# Minibinder designs against a DUF1697 domain-containing protein from Colwelliaceae

Target sequence: MSIYISLLRGINVSGQKKVNMKELQSLYETLGLKQVSTYIQSGNVIFSCTDKSSVELSALIEAAISKYFGFDVPVLVLSETALNKALKQLPFDNISVTEQGSQVIFSFLSGVVNTKDMVLLDSYLTAGEELESSVDSNDSSNAQVIYLHCPNGYGKTKLSNTFLEKKLDVTATSRNLKTVVKLCKLAKECHS

Starting binder: MIDYNELTPIQKEVYVRVLEIYEIQGKENPSEAKVKKTIREVMKELKGEAGAKAVDAVFEAMQ

Modelled complex:
């Protein structure tokens, strides 16, 4: 029995792609996923499963959402281990999650980006921003994470999710530190 | 009724950026006033100005 976190993109942020969280939970349960819980309207869903990989789960959930809700939603699936590792490897010191957690962004990438393209991102940093990445060179899974500290807020950074996707030619899913910490805690509670 | 495809290139950029900001925040059902304020702020960041008609067009497309 393994714990996973799925991160949905582009739901409940406008009058489009409305997804009810209780309906979403029921849909996951219909797929045979266990211990399903949701966190906030962005579509963060914790669940357990035994016989499927993260890639298989992503495809399964995307297909189910398209069939049930009638629109396409990109879904990233991370193991609890991958999410915990991403949090543990946060490269910024002295961050107060309560006070500064919305200023720290995790962008989970669909693939590993070469060093040349990563270096180019430095030219887009503005005053006080810091950018780092975590690359697992021995693992070709979705374990590469870009960390952004934007002390002036996410609305002021040039390094938005769409900008990263365009510059790096990957898909990306971004969440702030407050959300990542909460998801790690909720995933840990599934063991109780 | 204005949809996304009727927006100018700069308005599309603002639209996408505003959606990203709200996704990161995880906030539920922001008021019309708050959404228009965010659109205005993003538009000013990208182009230095935010005309009322352009702000309204982006807001309408988001509904």
């Amino acid at each position: 029995m393994s714990i996973y976190i799925s991160l949905l993109r582009g739901i409940n942020v406008s009058g489009q792609k409305k997804v009810n969280m209780k309906e979403l939970q029921s849909l996951y349960e219909t797929l045979g996923l266990k211990q399903v819980s949701t966190y906030i309207q962005s579509g963060n869903v914790i669940f357990s499963c035994t016989d499927k990989s993260s890639v298989e789960l992503s495809a399964l959930i995307e297909a189910a959402i398209s069939k049930y809700f009638g629109f396409d939603v990109p879904v990233l699936v991370l193991s609890e281990t991958a999410l915990n590792k991403a949090l543990k490897q946060l490269p910024f010191d002295n961050i107060s999650v309560t006070e500064q957690g919305s200023q720290v962004i995790f962008s989970f990438l669909s693939g590993v980006v070469n060093t040349k393209d990563m270096v180019l991102l430095d030219s887009y940093l503005t005053a006080g921003e810091e950018l780092e990445s975590s690359v697992d060179s021995n693992d070709s899974s979705n374990a590469q994470v870009i960390y952004l500290h934007c002390p002036n807020g996410y609305g002021k950074t040039k390094l938005s999710n769409t900008f990263l996707e365009k510059k790096l030619d990957v898909t990306a899913t971004s969440r702030n530190l407050k959300t990542v910490v909460k998801l790690c805690k909720l995933a840990k509670e599934c063991h109780s | 009724m204005i949809d996304y495809n009727e927006l100018t290139p700069i308005q599309k950029e603002v639209y996408v950026r505003v959606l990203e900001i709200y996704e990161i925040q995880g906030k539920e059902n922001p008021s019309e006033a708050k959404v228009k304020k965010t659109i205005r702020e993003v538009m000013k960041e990208l182009k230095g100005e935010a005309g009322a008609k352009a702000v309204d067009a982006v807001f309408e497309a988001m509904q």

Every structure and binding outcome described here comes from computation, not from experiment.

## Helix 1 and the adjoining loop

For this binder, valine in place of Ile24 with serine in place of Gly51 is predicted to help binding. The smaller, still hydrophobic Val24 keeps the packing against target Ile105, Tyr154, Ser174 and Arg175, and its backbone now hydrogen-bonds to that of Asn176. Binder Ile21 gains contact with target Tyr154, and binder Gln25 bonds to the backbone of target Ser102, suggesting a closer-seated helix. Ser51 makes no lasting contact, but neither swap is tested alone. This design becomes the current lead.

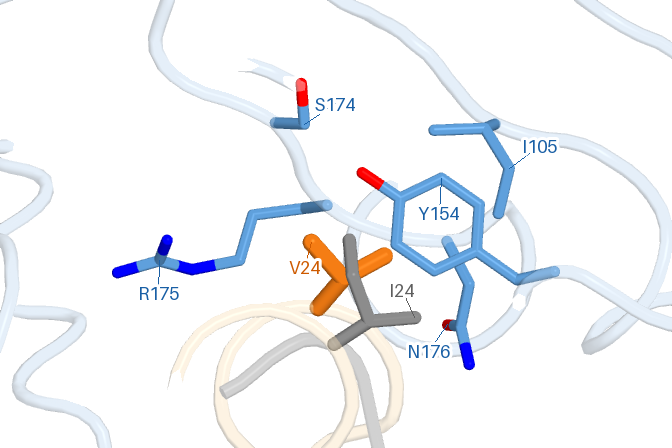
Valine (orange) in place of Ile24 (gray), with target Ile105, Tyr154, Ser174, Arg175 and Asn176 in blue. Here and below, any dashes link polar atoms that lie close in one sampled model; the discussion ignores those that don't recur across predictions.

Asparagine in place of Arg17, threonine in place of Glu20 and alanine in place of Val24 give a binder predicted to be impaired. The shorter side chains give up Arg17's hydrogen bonds to the target backbone at Tyr154 and Thr157, Glu20's at Asn161 and Thr162, and Val24's packing. The binder shifts position, and the lead is unchanged.

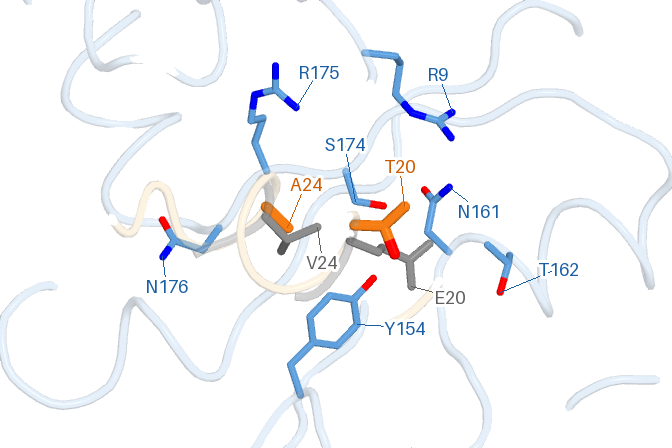
Alanine in place of Val24 and threonine in place of Glu20, with target Tyr154, Asn161, Thr162 and Arg175.

Serine in place of Val24 with aspartate in place of Asn29 is flagged for a large predicted affinity loss. No reliable binding arrangement emerges. Serine probably offers too little nonpolar surface for the site Val24 fills, while aspartate may disturb Asn29's hydrogen bond to target Gln41.

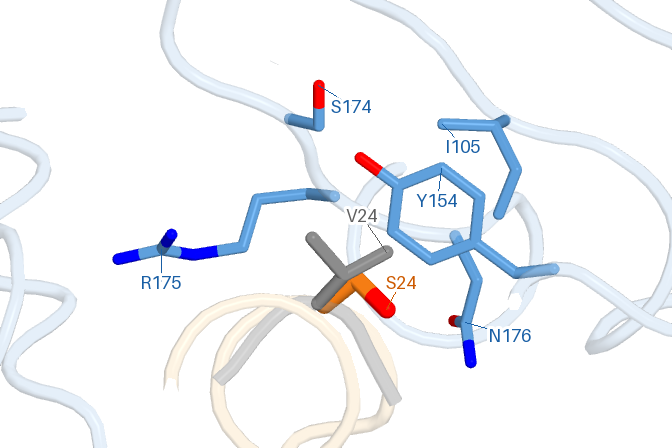
Serine in place of Val24, with target Ile105, Tyr154, Ser174, Arg175 and Asn176.

With tyrosine in place of Glu20 and tryptophan in place of Glu28, the binder is expected to bind far more loosely. Its placement is uncertain. In the lead, Glu20 bonds to the target backbone, and Glu28 lies against target Ile40 and Gln41, bonding to the latter's backbone. Bulky rings may fit these polar contacts poorly.

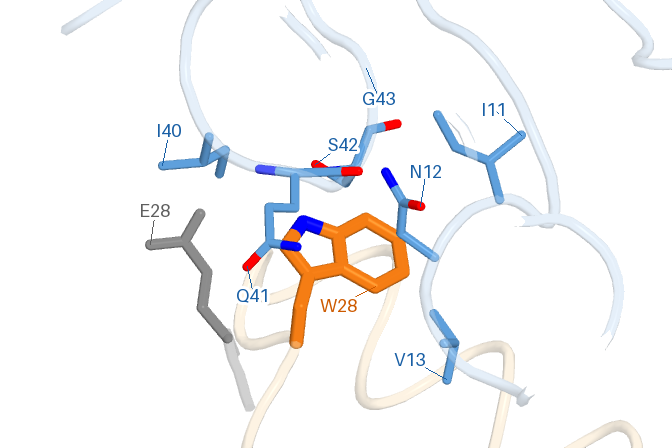
Tryptophan in place of Glu28, overlaid on the earlier design's pose, with target Ile40, Gln41 and Ser42.

With serine in place of Arg17, alanine in place of Glu20 and leucine in place of Glu28, predicted affinity falls steeply. The model again cannot place the binder with confidence. Bulk is therefore unlikely to be the whole problem at positions 20 and 28, as both designs remove carboxylates that can accept backbone hydrogen bonds.

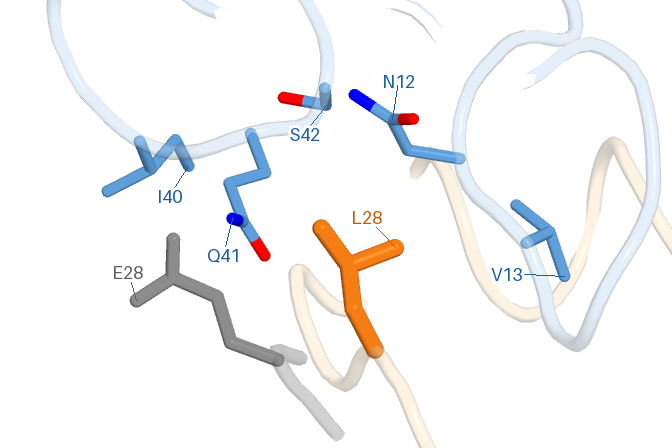
Leucine in place of Glu28, with target Val13, Ile40, Gln41 and Ser42.

Methionine in place of Leu19 with isoleucine in place of Val24 is predicted to hinder binding. Met19 keeps target Val13 but loses Ser14. Ile24 touches the same residues as valine, yet binder Ile21 loses target Tyr154 and binder Gln25 loses target Ser102, although the binder's C-terminal end gains contacts. This reversal of earlier gains suggests that valine fits better, though methionine may contribute.

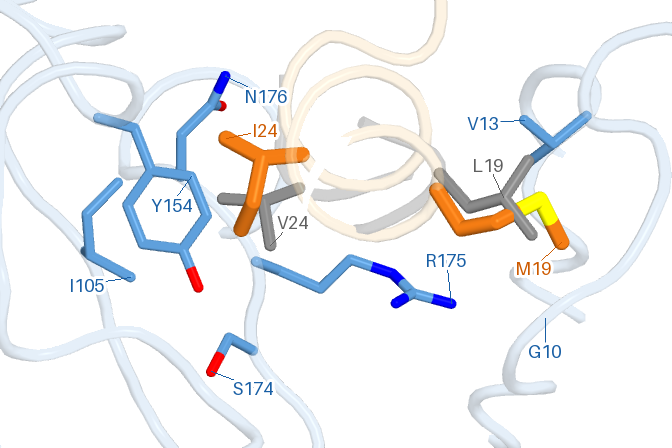
Isoleucine in place of Val24 and methionine in place of Leu19, with target Val13, Ile105, Tyr154 and Asn176.

The verdict on histidine in place of Tyr22, methionine in place of Gln25 and methionine in place of Gln63 is weaker predicted binding. His22 still meets target Val13, and position 63 remains peripheral. Met25 rests on target Ser102 but cannot reproduce the glutamine amide's hydrogen bonds to Ser102 and Asn176, a plausible cost.

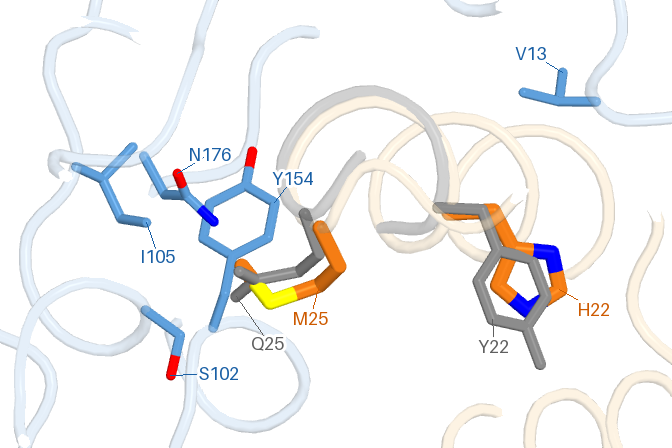
Methionine in place of Gln25 and histidine in place of Tyr22, with target Val13, Ser102 and Asn176.

Tyrosine in place of Glu20 with phenylalanine in place of Ile21 is flagged for a large drop in modelled affinity. No dependable pose is found. Glu20's carboxylate is gone, and a rigid ring may crowd the spot where Ile21 sits against target Tyr154 and Gly155.

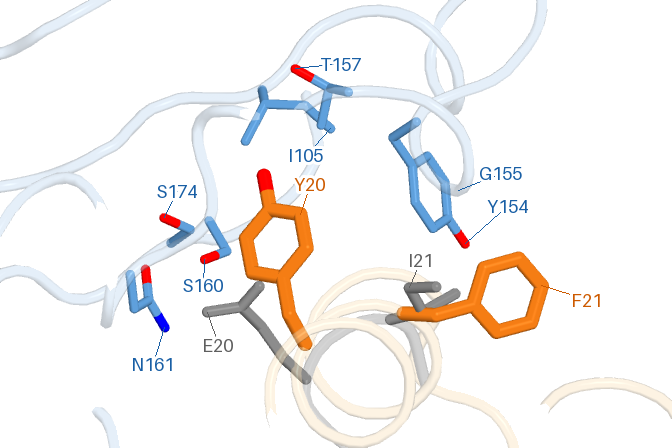
Tyrosine in place of Glu20 and phenylalanine in place of Ile21, with target Tyr154, Gly155 and Asn161.

## Helices 1 and 2 against the target's loops

Once glutamine stands in place of Tyr22 and aspartate in place of Glu45, predicted binding is much looser. Gln22 keeps target Val13 and adds a hydrogen bond to Ser14. The shorter Asp45 retains the salt bridge to target Lys156 but no longer packs against it. Binder Asn29 and Met62 also lose hydrogen bonds, to target Gln41 and Gly15 respectively. These changes do not readily explain so large a loss.

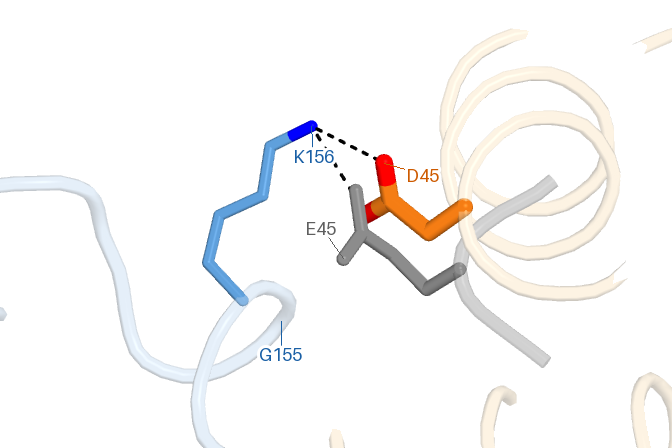
Aspartate in place of Glu45, with target Gly155 and Lys156.

With leucine in place of Glu20, leucine in place of Glu23 and arginine in place of Gln25, computed affinity falls sharply. No trustworthy arrangement remains. In the lead, Glu23 bonds to the backbone of target Gly10 and forms a salt bridge with Arg175. Leucine can supply neither these interactions nor Glu20's hydrogen bonds, and Arg25 adds positive charge near a basic surface.

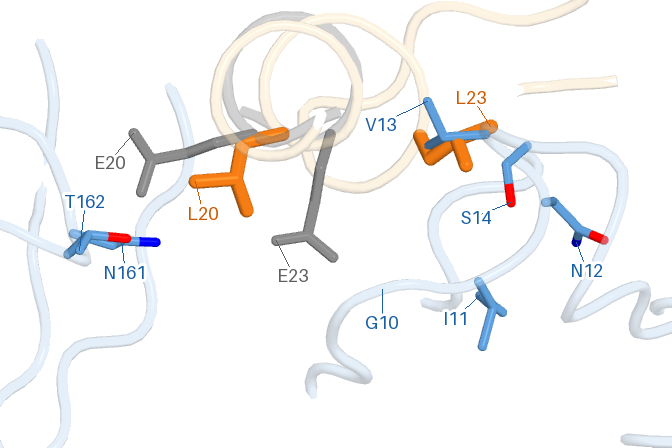
Leucines in place of Glu23 and Glu20, overlaid on the earlier design's pose, with target Gly10, Val13, Asn161 and Thr162.

Asparagine in place of Arg17 with tyrosine in place of Glu23 is predicted to leave binding about the same. The binder adopts a different pose, with Asn17 grazing target Ile40, Asn176 and Thr179, and Tyr23 brushing Arg9, Gly10, Asn161 and Thr162. These light contacts do not explain the tie, which says little about the original pose. The current lead stays.

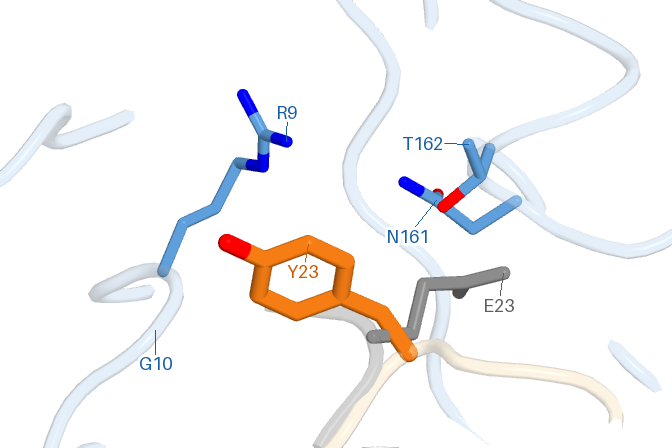
Tyrosine in place of Glu23, with the old binder overlaid on the new pose beside target Arg9, Gly10, Asn161 and Thr162.

Lysine in place of Glu23 with aspartate in place of Glu45 yields a binder predicted to be severely impaired. Its position cannot be assigned confidently. Lysine puts positive charge where glutamate met target Arg9 and Arg175, so repulsion is plausible, but Asp45 also appeared in an earlier large loss.

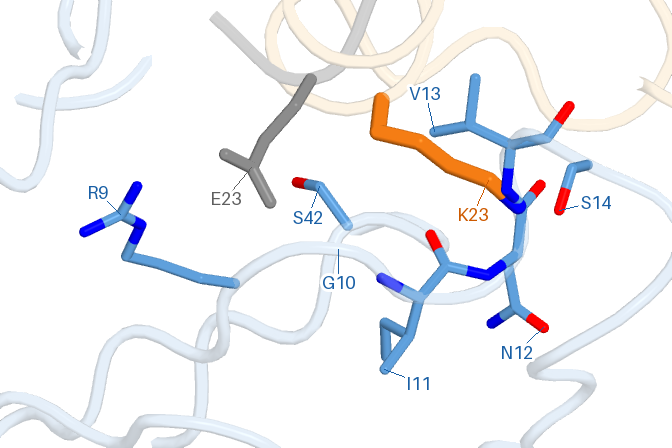
Lysine in place of Glu23, overlaid on the earlier design's pose, with target Arg9, Gly10 and Ser42.

Alanine in place of Leu19, phenylalanine in place of Tyr22 and phenylalanine in place of Glu45 are flagged for a predicted affinity gain. Phe45 trades the salt bridge for broader packing along target Lys156, Thr157 and Lys158, probably using the lysines' nonpolar stems. Ala19 still touches target Val13, whereas Phe22 has no sustained contact. Binder Tyr15 now reaches target Ser14, and binder Glu20 gains target Tyr154 while losing its bond to Thr162. No swap can be credited alone, and all three carry forward as the current lead.

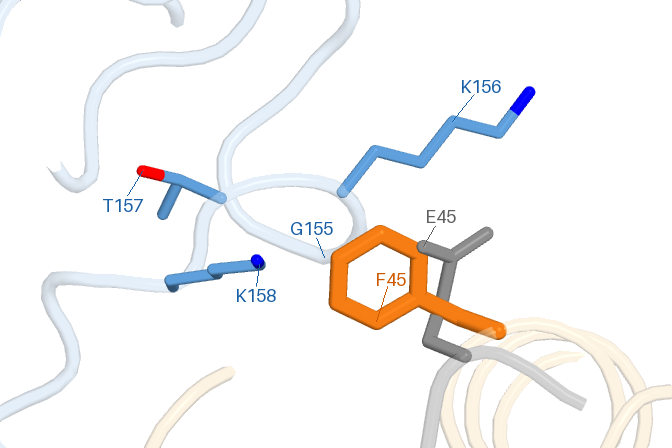
Phenylalanine in place of Glu45, with target Gly155, Lys156, Thr157 and Lys158.

Once histidine is in place of Tyr15 and glutamine in place of Gly26, the binder is expected to hold the target far more loosely. His15 only skims target Ser14, where tyrosine packed. Gln26 adds packing against target Ile40 and Thr179 and hydrogen bonds to Ser42 and Asn44, so the contacts explain the loss poorly. The binder's loop may need glycine's flexibility.

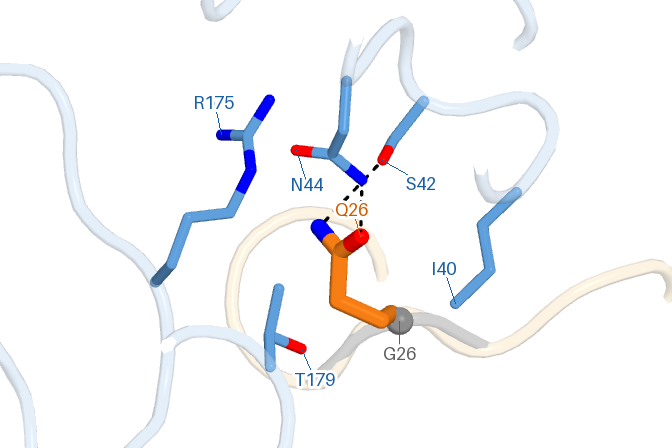
Glutamine in place of Gly26, with target Ile40, Ser42, Asn44 and Thr179.

With histidine in place of Ala19, alanine in place of Glu20 and isoleucine in place of Phe45, predicted affinity falls far below the current lead's. His19 adds a bond to the backbone of target Asn12, but Ala20 loses glutamate's contacts with Tyr154, Ser160 and Asn161, and Ile45 reaches only Lys156. Binder Arg17 also loses target Tyr154, so the neighboring polar contacts seem to weaken too.

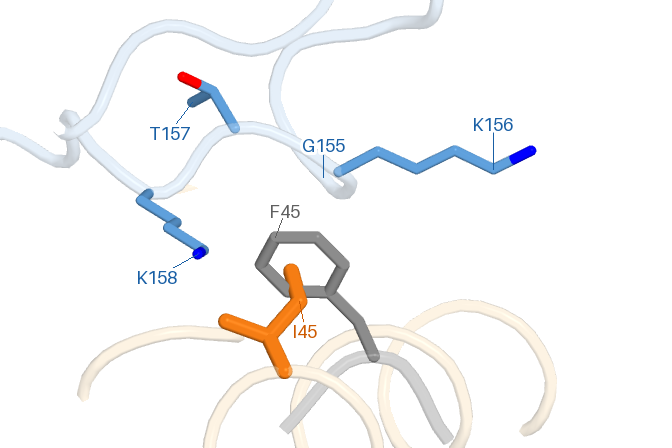
Isoleucine in place of Phe45, with target Gly155, Lys156, Thr157 and Lys158.

## The whole interface

The best design carries Ala19, Phe22, Val24, Phe45 and Ser51. It is predicted to bind far better than the starting binder, with a confidently modelled interface.

Final binder: MIDYNELTPIQKEVYVRVAEIFEVQGKENPSEAKVKKTIREVMKFLKGEASAKAVDAVFEAMQ

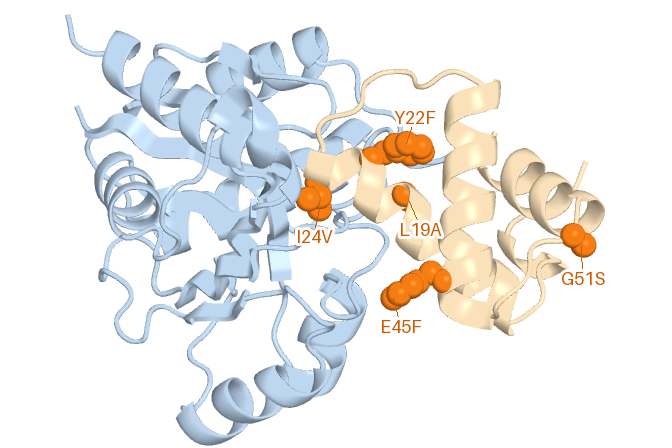
The final complex, with the target in pale blue, the binder in pale orange and side chains that differ from the start as orange spheres.

The predictions favor a compact hydrophobic side chain at binder position 24, with valine against target Ile105, Tyr154, Ser174 and Arg175, supported by binder Ile21. Around it they favor long polar side chains: Arg17 for the target backbone at Tyr154 and Thr157, Glu20 for Tyr154 and Asn161, Glu23 for Arg9 and Gly10, Gln25 for Ser102 and Asn176, and Glu28 for Gln41. Aromatic side chains appear to suit binder positions 15 and 45, facing target Ser14 and the Lys156 to Lys158 loop respectively, while alanine suffices at position 19.

They most consistently disfavor replacing binder Glu20. They also argue against alanine or serine at 24, positive charge at 23 or 25, aspartate at 45 and glutamine at 26. Because every design combines swaps, each single-position preference remains an inference.